# Reading a Helical Minibinder Against a DUF5615 Domain

The target is a DUF5615 domain-containing protein from Nostocales, and the chain shown may be one domain of it. The binder is a 93-residue helical minibinder. Nothing here was tested at the bench: structures and outcomes alike come from a model's predictions.

Target sequence: MNNLRFLADVHISPLTVAALKLKGYDILQSTDLLPNTAADVDILGLARVEGRIIITQDLNFLMLITMNLI

Starting design: GPLDERFTEETVEEFFDELADDPSLSPEEIVERAEDFREWAREGAEELGADEVLDIALGAAIAVLEEHDEIESPKGAVILAFAAYAVAELLAQ

Predicted complex (target, then binder):
């Protein structure tokens, strides 16, 4: 369980990030690694290189993830 | 479907197992099922609390992907992002 690694997009609440950290997950926000103006495809590329699961509330971003991984 | 059942480890595992077993799902269909799961998770959180729903969703996704040997596959990444999508909305409340 605690070996999952996450990357939260810029819009995810700090409270969500904190809750996952308390459960022992390795989580970063995208702005820890990329500018807050980075395109979604660049955030996705970073997540794939880092082996991190993207956390987003944006259905358009979820669609992008699905189209690029399937 | 999932909206007609209680949100439990067993029923959530069945939901993810269906996703993992279906090689023909389009991105649009996966997103549509993600929306159904989010709504189900929200209803589950009313009964169980968001923290327990988080544990069930992520734990069930991992268990199913391990059973299918897809935890490190592209499909696994989509299913885990899907589970995280539903959970992120609950914790943002």
């Amino acid at each position: 369980m605690n070996n999952l690694r996450f990357l939260a997009d810029v819009h995810i609440s700090p409270l969500t990030v904190a809750a996952l950290k308390l459960k022992g997950y390795d989580i970063l926000q995208s702005t820890d690694l990329l500018p807050n103006t980075a395109a979604d495809v660049d955030i996705l590329g970073l997540a794939r290189v880092e082996g991190r699961i993207i956390i987003t509330q944006d259905l358009n971003f979820l669609m992008l993830i699905t189209m690029n991984l399937i | 479907g999932p909206l007609d059942e209680r949100f439990t480890e067993e029923t959530v595992e069945e939901f993810f197992d269906e996703l993992a077993d279906d090689p023909s799902l389009s991105p649009e269909e996966i997103v549509e099922r993600a929306e159904d799961f989010r709504e189900w998770a929200r209803e589950g959180a009313e009964e169980l609390g968001a923290d327990e729903v988080l544990d069930i969703a992520l734990g069930a996704a991992i268990a199913v992907l391990e059973e299918h040997d897809e935890i490190e596959s592209p499909k696994g990444a989509v299913i885990l992002a899907f589970a995280a999508y539903a959970v992120a909305e609950l914790l943002a409340q």

In the starting model, three binder helices meet the target. On helix 2, P27 and I30 pack on the target's T66, with P27 also reaching M67; V31 packs on M63 and E35 on L59. On helix 3, L54 packs on L20 and K23, D55 forms a salt bridge with K23, L58 packs on F6 and Y25, and I62 meets L4. On helix 4, P74 packs on L69, V78 on T66, L69 and I70, L80 on I53, Y85 on Q57, L59 and L62, and L91 on T16. The surface is mostly nonpolar, with one positive charge, K23, answered by an acid.

Each design below is made from the running best and compared with it. Try to guess each outcome before reading the answer.

## The start of helix 2

Q: P27A and V31A shorten two side chains on helix 2, while A61F enlarges one on helix 3. What happens?

A: This design comes out behind in the prediction, and the starting design stays the running best. P27 packed on the target's T66 and M67, and V31 on M63; A61 had no steady contact. The new model places none of the three confidently. Alanine probably offers too little nonpolar surface at 27 and 31, though the share owed to A61F is unknown.

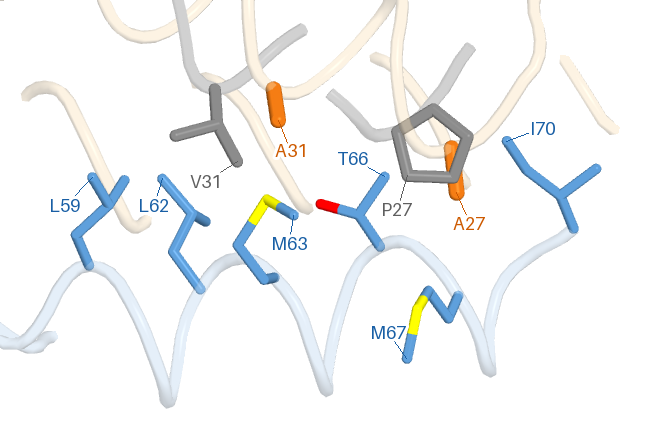
P27A and V31A near the target's L59, M63, T66 and M67, with old side chains gray, new ones orange and target residues blue. Each close-up shows one of several predicted models, with close polar atoms joined by dashes; the discussion ignores those that don't recur across predictions.

Q: S26T adds a methyl group in the loop just before helix 2. Does it matter?

A: The substitution is predicted to be tolerated, with no real change, and it is not carried forward. Neither S26 nor T26 has a steady contact with the target, so the extra methyl group probably has nothing to act on.

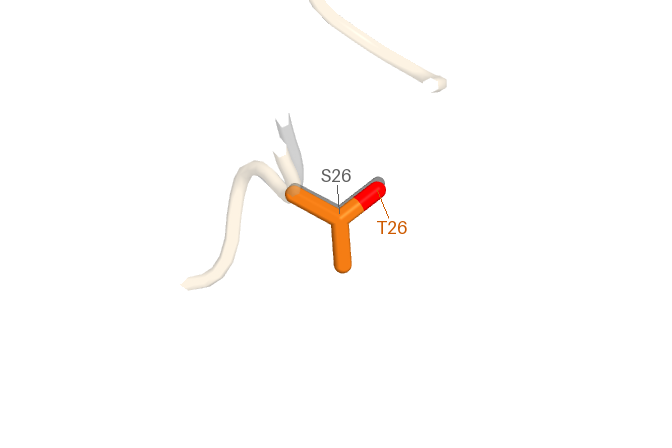
S26T, with no target residue close enough to be drawn.

## Helix 3 beside K23

Q: L54A trims helix 3, A81Y adds a large ring on helix 4, and E89K reverses a charge near the end of helix 4. Better or worse?

A: Worse, by the calculation, so the running best is unchanged. L54 packed on the target's L20 and K23, while A81 and E89 made only light contacts, the latter with Q57. The new side chains have no reliable placement. Alanine is likely too short to replace leucine's packing at 54, but the three substitutions cannot be separated.

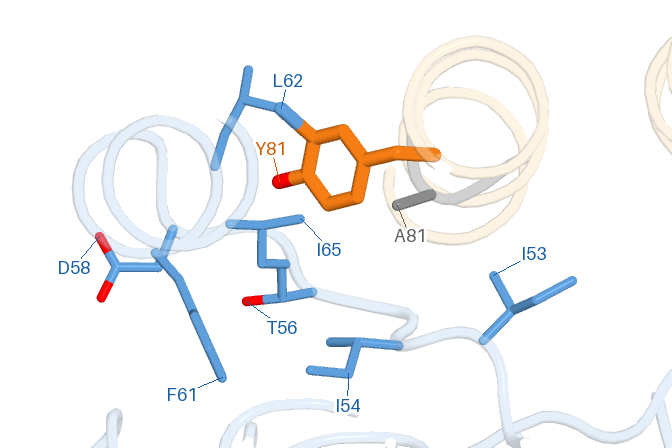
A81Y near the target's I53, I54, L62 and I65.

Q: L54R puts a positive charge on helix 3, E89P places a proline on helix 4, and G1S alters the first residue. How does this design fare?

A: It is predicted to bind far better and becomes the running best, carrying S1, R54 and P89. R54 gives up L20, hydrogen-bonds to the target's Y25 and packs on it, but lies near K23, a like charge. D55 loses its salt bridge with K23, L58 its packing on Y25, and L91 its contact with T16. Elsewhere L25 gains I70, I30 gains L62 and A84 gains I55. P89 still touches Q57 only lightly, and residue 1 touches nothing. The added nonpolar packing may help, but these contacts do not settle which substitution deserves credit.

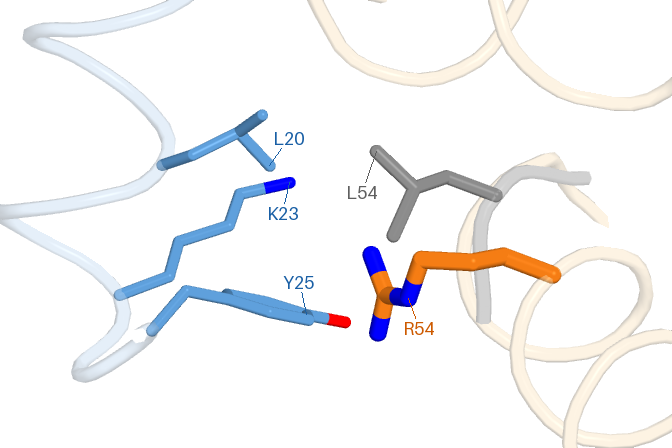
L54R near the target's L20, K23 and Y25.

## Helix 4 across from L62 and L69

Q: F82L, alone, swaps an aromatic ring on helix 4 for a smaller nonpolar side chain. What does the model make of it?

A: The substitution is favored by the calculation, and L82 joins the running best. Both side chains only graze the target's L62, so the contacts do not explain the gain. Leucine's smaller size may simply suit this spot better.

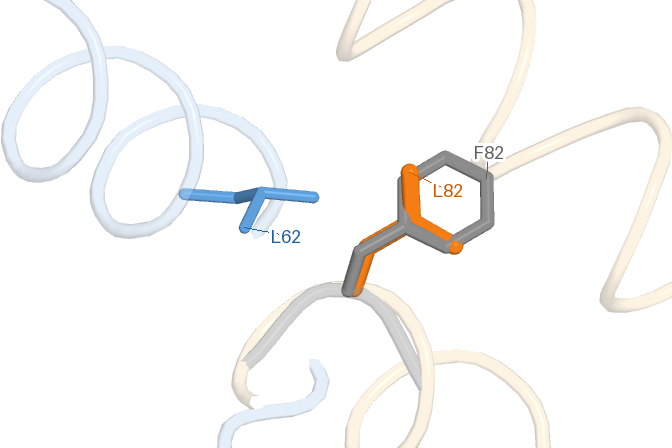
F82L near the target's L62.

Q: R54V removes the charge on helix 3, while P74F and A88T enlarge two positions on helix 4. Is this an improvement?

A: It is far inferior by the score, and the running best stands. R54 had its hydrogen bond and packing with the target's Y25, P74 packed on L69, and A88 packed on Q57. None of the replacements settles into a trustworthy position. Phenylalanine's bulk may be awkward where the compact P74 sat, though any of the three could be at fault.

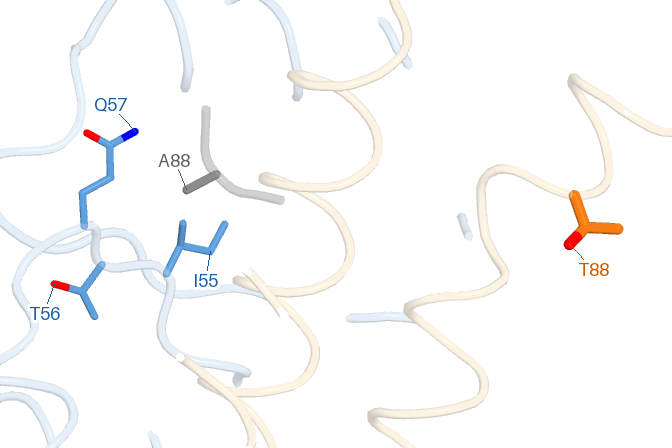
A88T laid onto the earlier design's pose, near the target's I55, T56 and Q57.

Q: S26G loosens the loop before helix 2, I30L reshapes a nonpolar side chain on that helix, and S73E adds a negative charge in the loop before helix 4. What follows?

A: The combination is predicted to be strongly damaging and is dropped. I30 packed on the target's L62 and T66; L30 packs on I70 instead. S26 loses a light touch on T66, S73 one on R48, and A77 its packing on R48. Yet V31 gains L62, Y85 gains T56 and P89 packs on Q57, so the contact changes do not account for so large a drop. Leucine's different shape may misplace the packing at 30, but that is only one candidate.

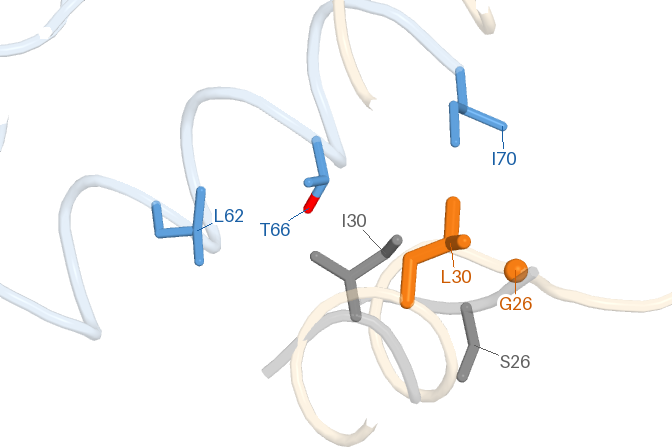
I30L and S26G near the target's L62, T66 and I70.

Q: P74Y and L80Y bring two tyrosines to helix 4, and P89L replaces the proline near its end. Do the rings help?

A: They do not: the design falls far behind in the prediction, and the running best is kept. P74 packed on the target's L69, L80 on I53, and P89 brushed Q57. The model is unsure where all three new side chains go. Tyrosine's extra size and polar hydroxyl may suit I53 poorly, but the test does not isolate L80Y.

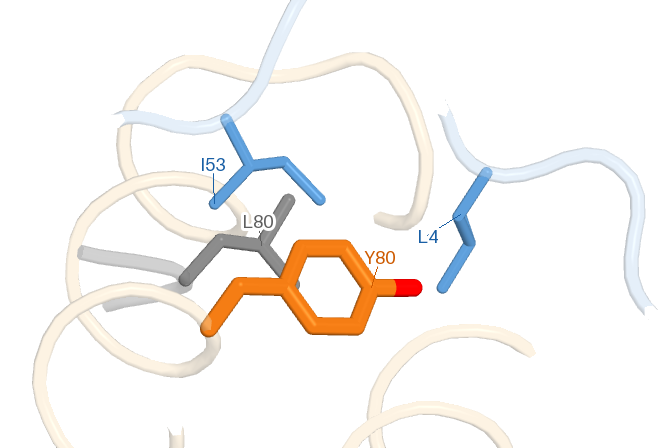
L80Y near the target's L4 and I53.

## The leading tail and the far end of helix 2

Q: L3P changes the flexible start of the binder. Is there an effect?

A: Essentially none; the calculation rates it level with the running best, which is retained. Neither residue has a steady contact with the target, so this position probably lies outside the working interface.

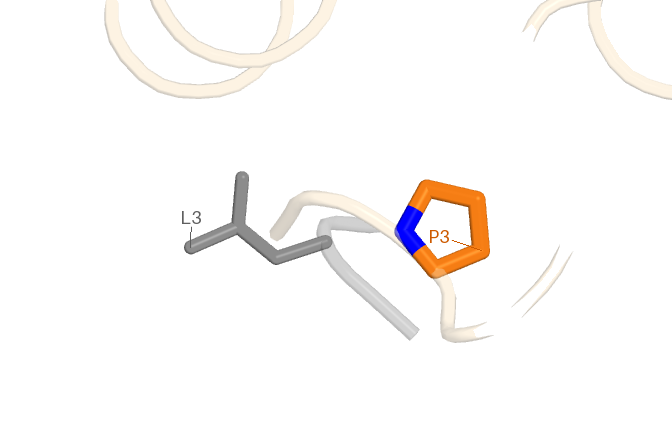
L3P, with no target residue close enough to be drawn.

Q: E35D shortens an acid on helix 2, R38Y trades a charge for a ring there, and S73R adds a positive charge before helix 4. How do they do together?

A: They are heavily disfavored by the calculation, and nothing is carried forward. E35 packed on the target's L59, while R38 and S73 lightly touched Q57 and R48. The new contacts cannot be read with confidence. Aspartate, being shorter, may reach L59 less well, but this remains a guess within a three-part change.

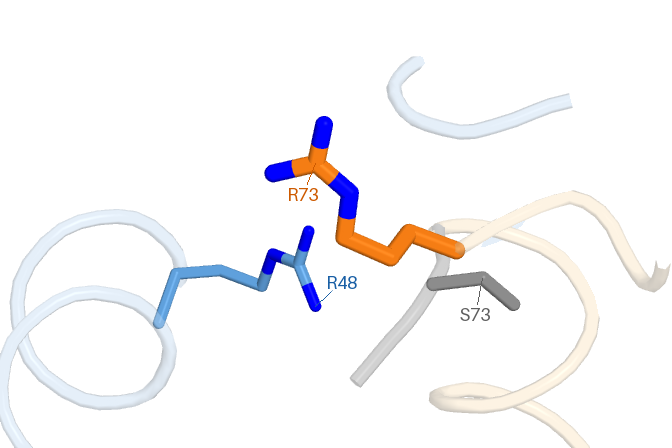
S73R laid onto the earlier design's pose, near the target's R48.

Q: E35L and R38I make helix 2 more nonpolar, and Y85D turns an aromatic residue on helix 4 into a small acid. Which way does it go?

A: Far downward in predicted binding, leaving the running best in place. E35 packed on the target's L59, R38 touched Q57, and Y85 packed on Q57, L59 and L62. All three replacements lack a dependable position. Losing Y85's ring for a charged side chain beside leucines is a plausible cost, though not an isolated one.

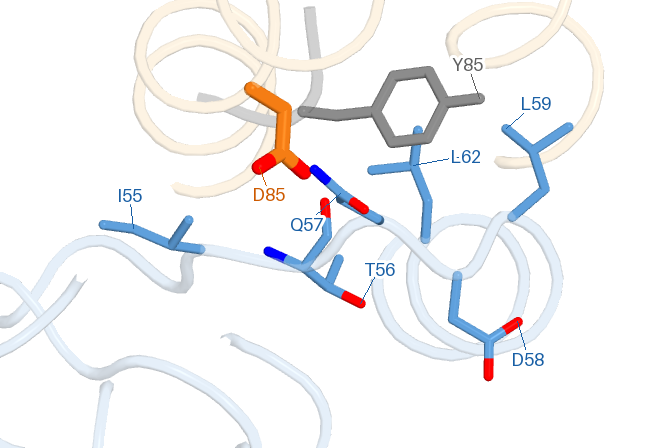
Y85D laid onto the earlier design's pose, near the target's Q57, L59 and L62.

## The loops near I70 and R48

Q: L25M changes a loop residue before helix 2, E28Q removes a charge on helix 2, and S73R returns in new company. Does this set fare well?

A: It is predicted to bind much worse, so the running best remains. M25 loses the light touch L25 had on the target's I70, while Q28 keeps E28's slight contact with M63. R73 lightly meets R48 and G51. I30 also loses L62, and V78 loses I70. Placing arginine near R48 brings like charges together, which may add to the lost packing.

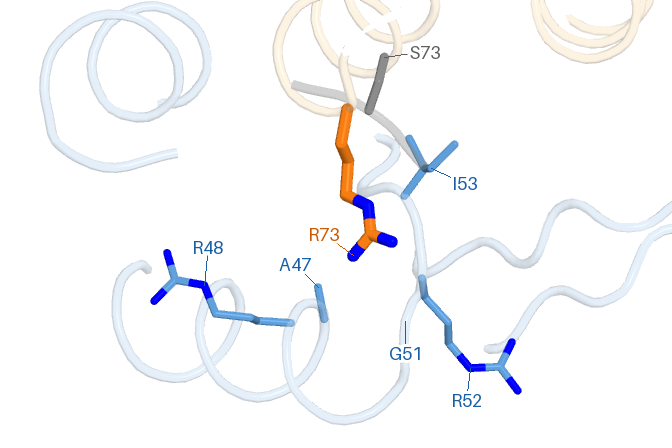
S73R near the target's R48 and G51, with the old binder laid onto the new pose.

Q: P74V, V78I and Y85W all keep helix 4 largely nonpolar. Are such conservative changes safe?

A: Not here: the design is far inferior by the score and is set aside. P74 packed on the target's L69, V78 on I65, T66, L69 and I70, and Y85 on Q57, L59 and L62. Afterward, the model commits to no clear placement for any of them. Shape may therefore matter as well as nonpolar character, but the guilty position is unknown.

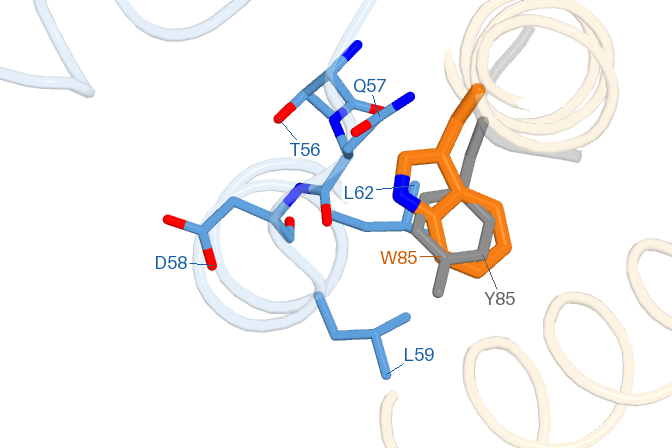
Y85W laid onto the earlier design's pose, near the target's Q57, L59 and L62.

## Helix 3 and helix 4 around F6 and I55

Q: R54L restores leucine on helix 3, I62T makes that helix more polar lower down, and A84L extends a side chain on helix 4. What is the result?

A: The design comes out ahead and becomes the running best, carrying L54, T62 and L84. L54 packs again on the target's L20 and K23, D55 regains its salt bridge with K23, and L58 regains Y25 but loses F6. T62 still packs on L4. L84 packs on F6 as well as I55, and the backbone of A88 now hydrogen-bonds to T16. Packing of A77 on R48 and A88 on Q57 is lost. The larger nonpolar side chain at 84 probably helps, but the gain belongs to the set.

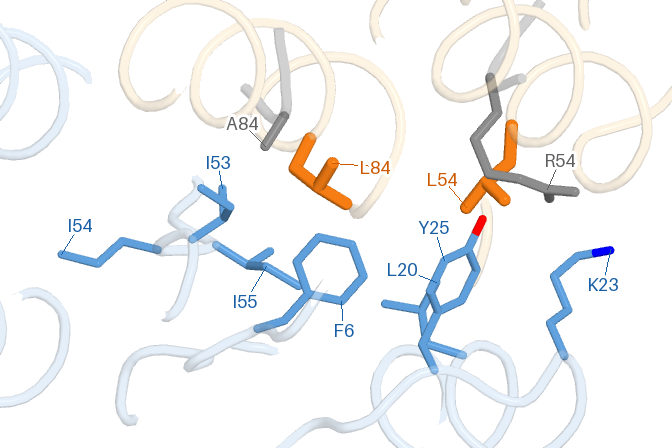
A84L and R54L near the target's F6, L20, K23, Y25 and I55.

## The end of helix 4 beside T16

Q: A92Y, alone, adds a large ring near the binder's last residue. Does the new surface pay?

A: The model sees no meaningful difference, and A92 stays. Y92 packs on the target's L15 and T16, where A92 made only light contacts. In exchange, the backbone hydrogen bond from A88 to T16 disappears, as does L91's packing on A19. Gains and losses may roughly cancel.

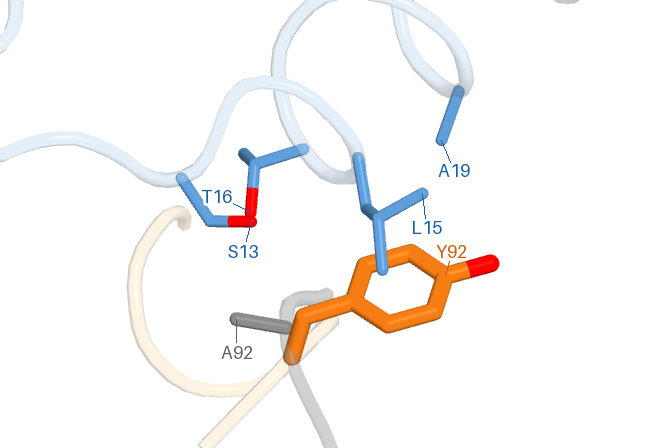
A92Y near the target's S13, L15, T16 and A19.

Q: P27R charges helix 2, L82E charges helix 4, and A88L adds bulk near the end of helix 4. Can the interface absorb this?

A: The prediction says no, by a large margin, and the running best holds. P27 packed on the target's T66 and M67, L82 grazed L62, and A88 used its backbone to hydrogen-bond to T16. No new side chain is confidently located. Charges beside M67 and L62 are probably unwelcome, though A88L may share the blame.

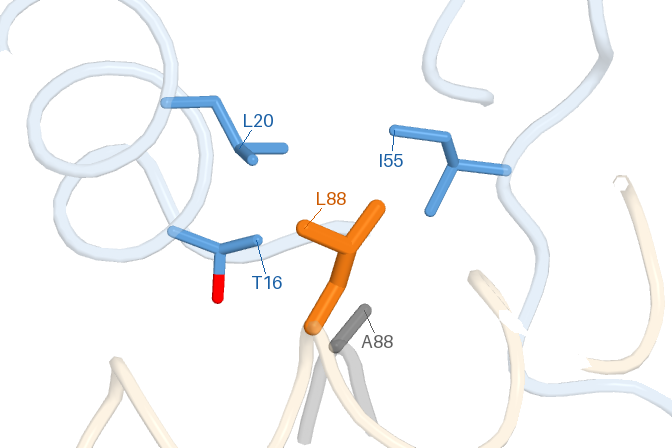
A88L laid onto the earlier design's pose, near the target's T16, L20 and I55.

Q: L58M changes helix 3, while L80H and L91M alter helix 4. What becomes of the design?

A: It is predicted to be highly damaging, and none of it is kept. M58 holds the target's Y25 and adds F6, H80 holds I53 and adds L4, and L54 gains Y25. M91 keeps T16 and A19 but loses L20, and I30 loses L62. Most contacts survive, so they do not explain the size of the fall. Histidine's polarity against I53 may be part of it.

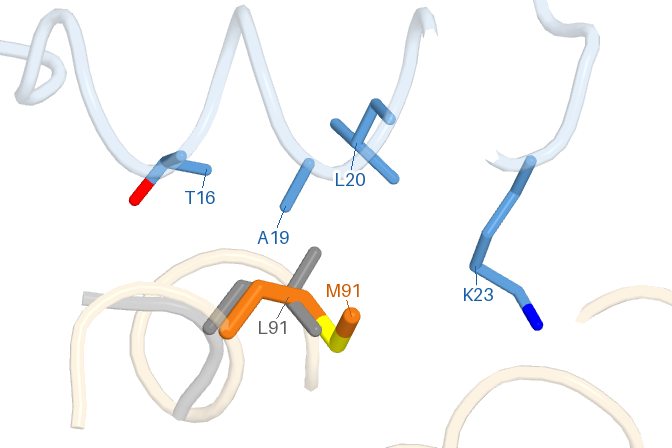
L91M near the target's T16, A19 and L20.

## The assembled interface

The best design overall is the one that brought in L54, T62 and L84. It differs from the start by G1S, I62T, F82L, A84L and E89P, and is predicted to bind far better.

Final design: SPLDERFTEETVEEFFDELADDPSLSPEEIVERAEDFREWAREGAEELGADEVLDIALGAATAVLEEHDEIESPKGAVILALALYAVAPLLAQ

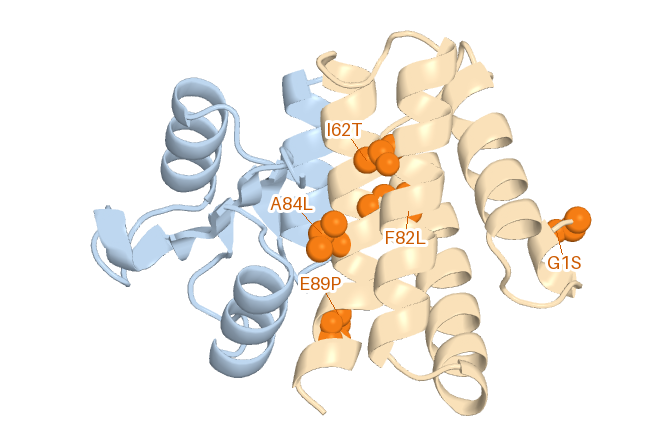
The whole final complex, with the target pale blue, the binder pale orange and side chains that differ from the start as orange spheres.

## What this target wants from a binder

The predictions favor a nonpolar face across three helices. On helix 2, P27, I30 and V31 cover the target's L59, L62, M63, T66 and M67. On helix 4, P74, V78, L80 and Y85 cover L69, I70, I53 and the Q57 to L62 stretch. Every design that altered these positions fell behind, but always in combination, so keeping them is prudent rather than proven.

Around K23, the final model pairs acids at D51 and D55 with leucine at 54. Arginine at 54 appeared in one strong gain and was replaced in another, so its own value is unresolved. At 84, leucine reaches F6 and I55 and belongs to a favored set. Leucine at 82 has the clearest support, since F82L was tested alone. Proline at 89 also arrived within a favored set, and both sets that put lysine or leucine there did worse.

What to avoid, with the same caution, is charge at 27, 82 or 85, extra bulk at 74 or 88, and changes at 73, where both glutamate and arginine appeared only in failing sets. Positions 3 and 26 lie largely outside the contacts: L3P and S26T, each tested alone, changed little.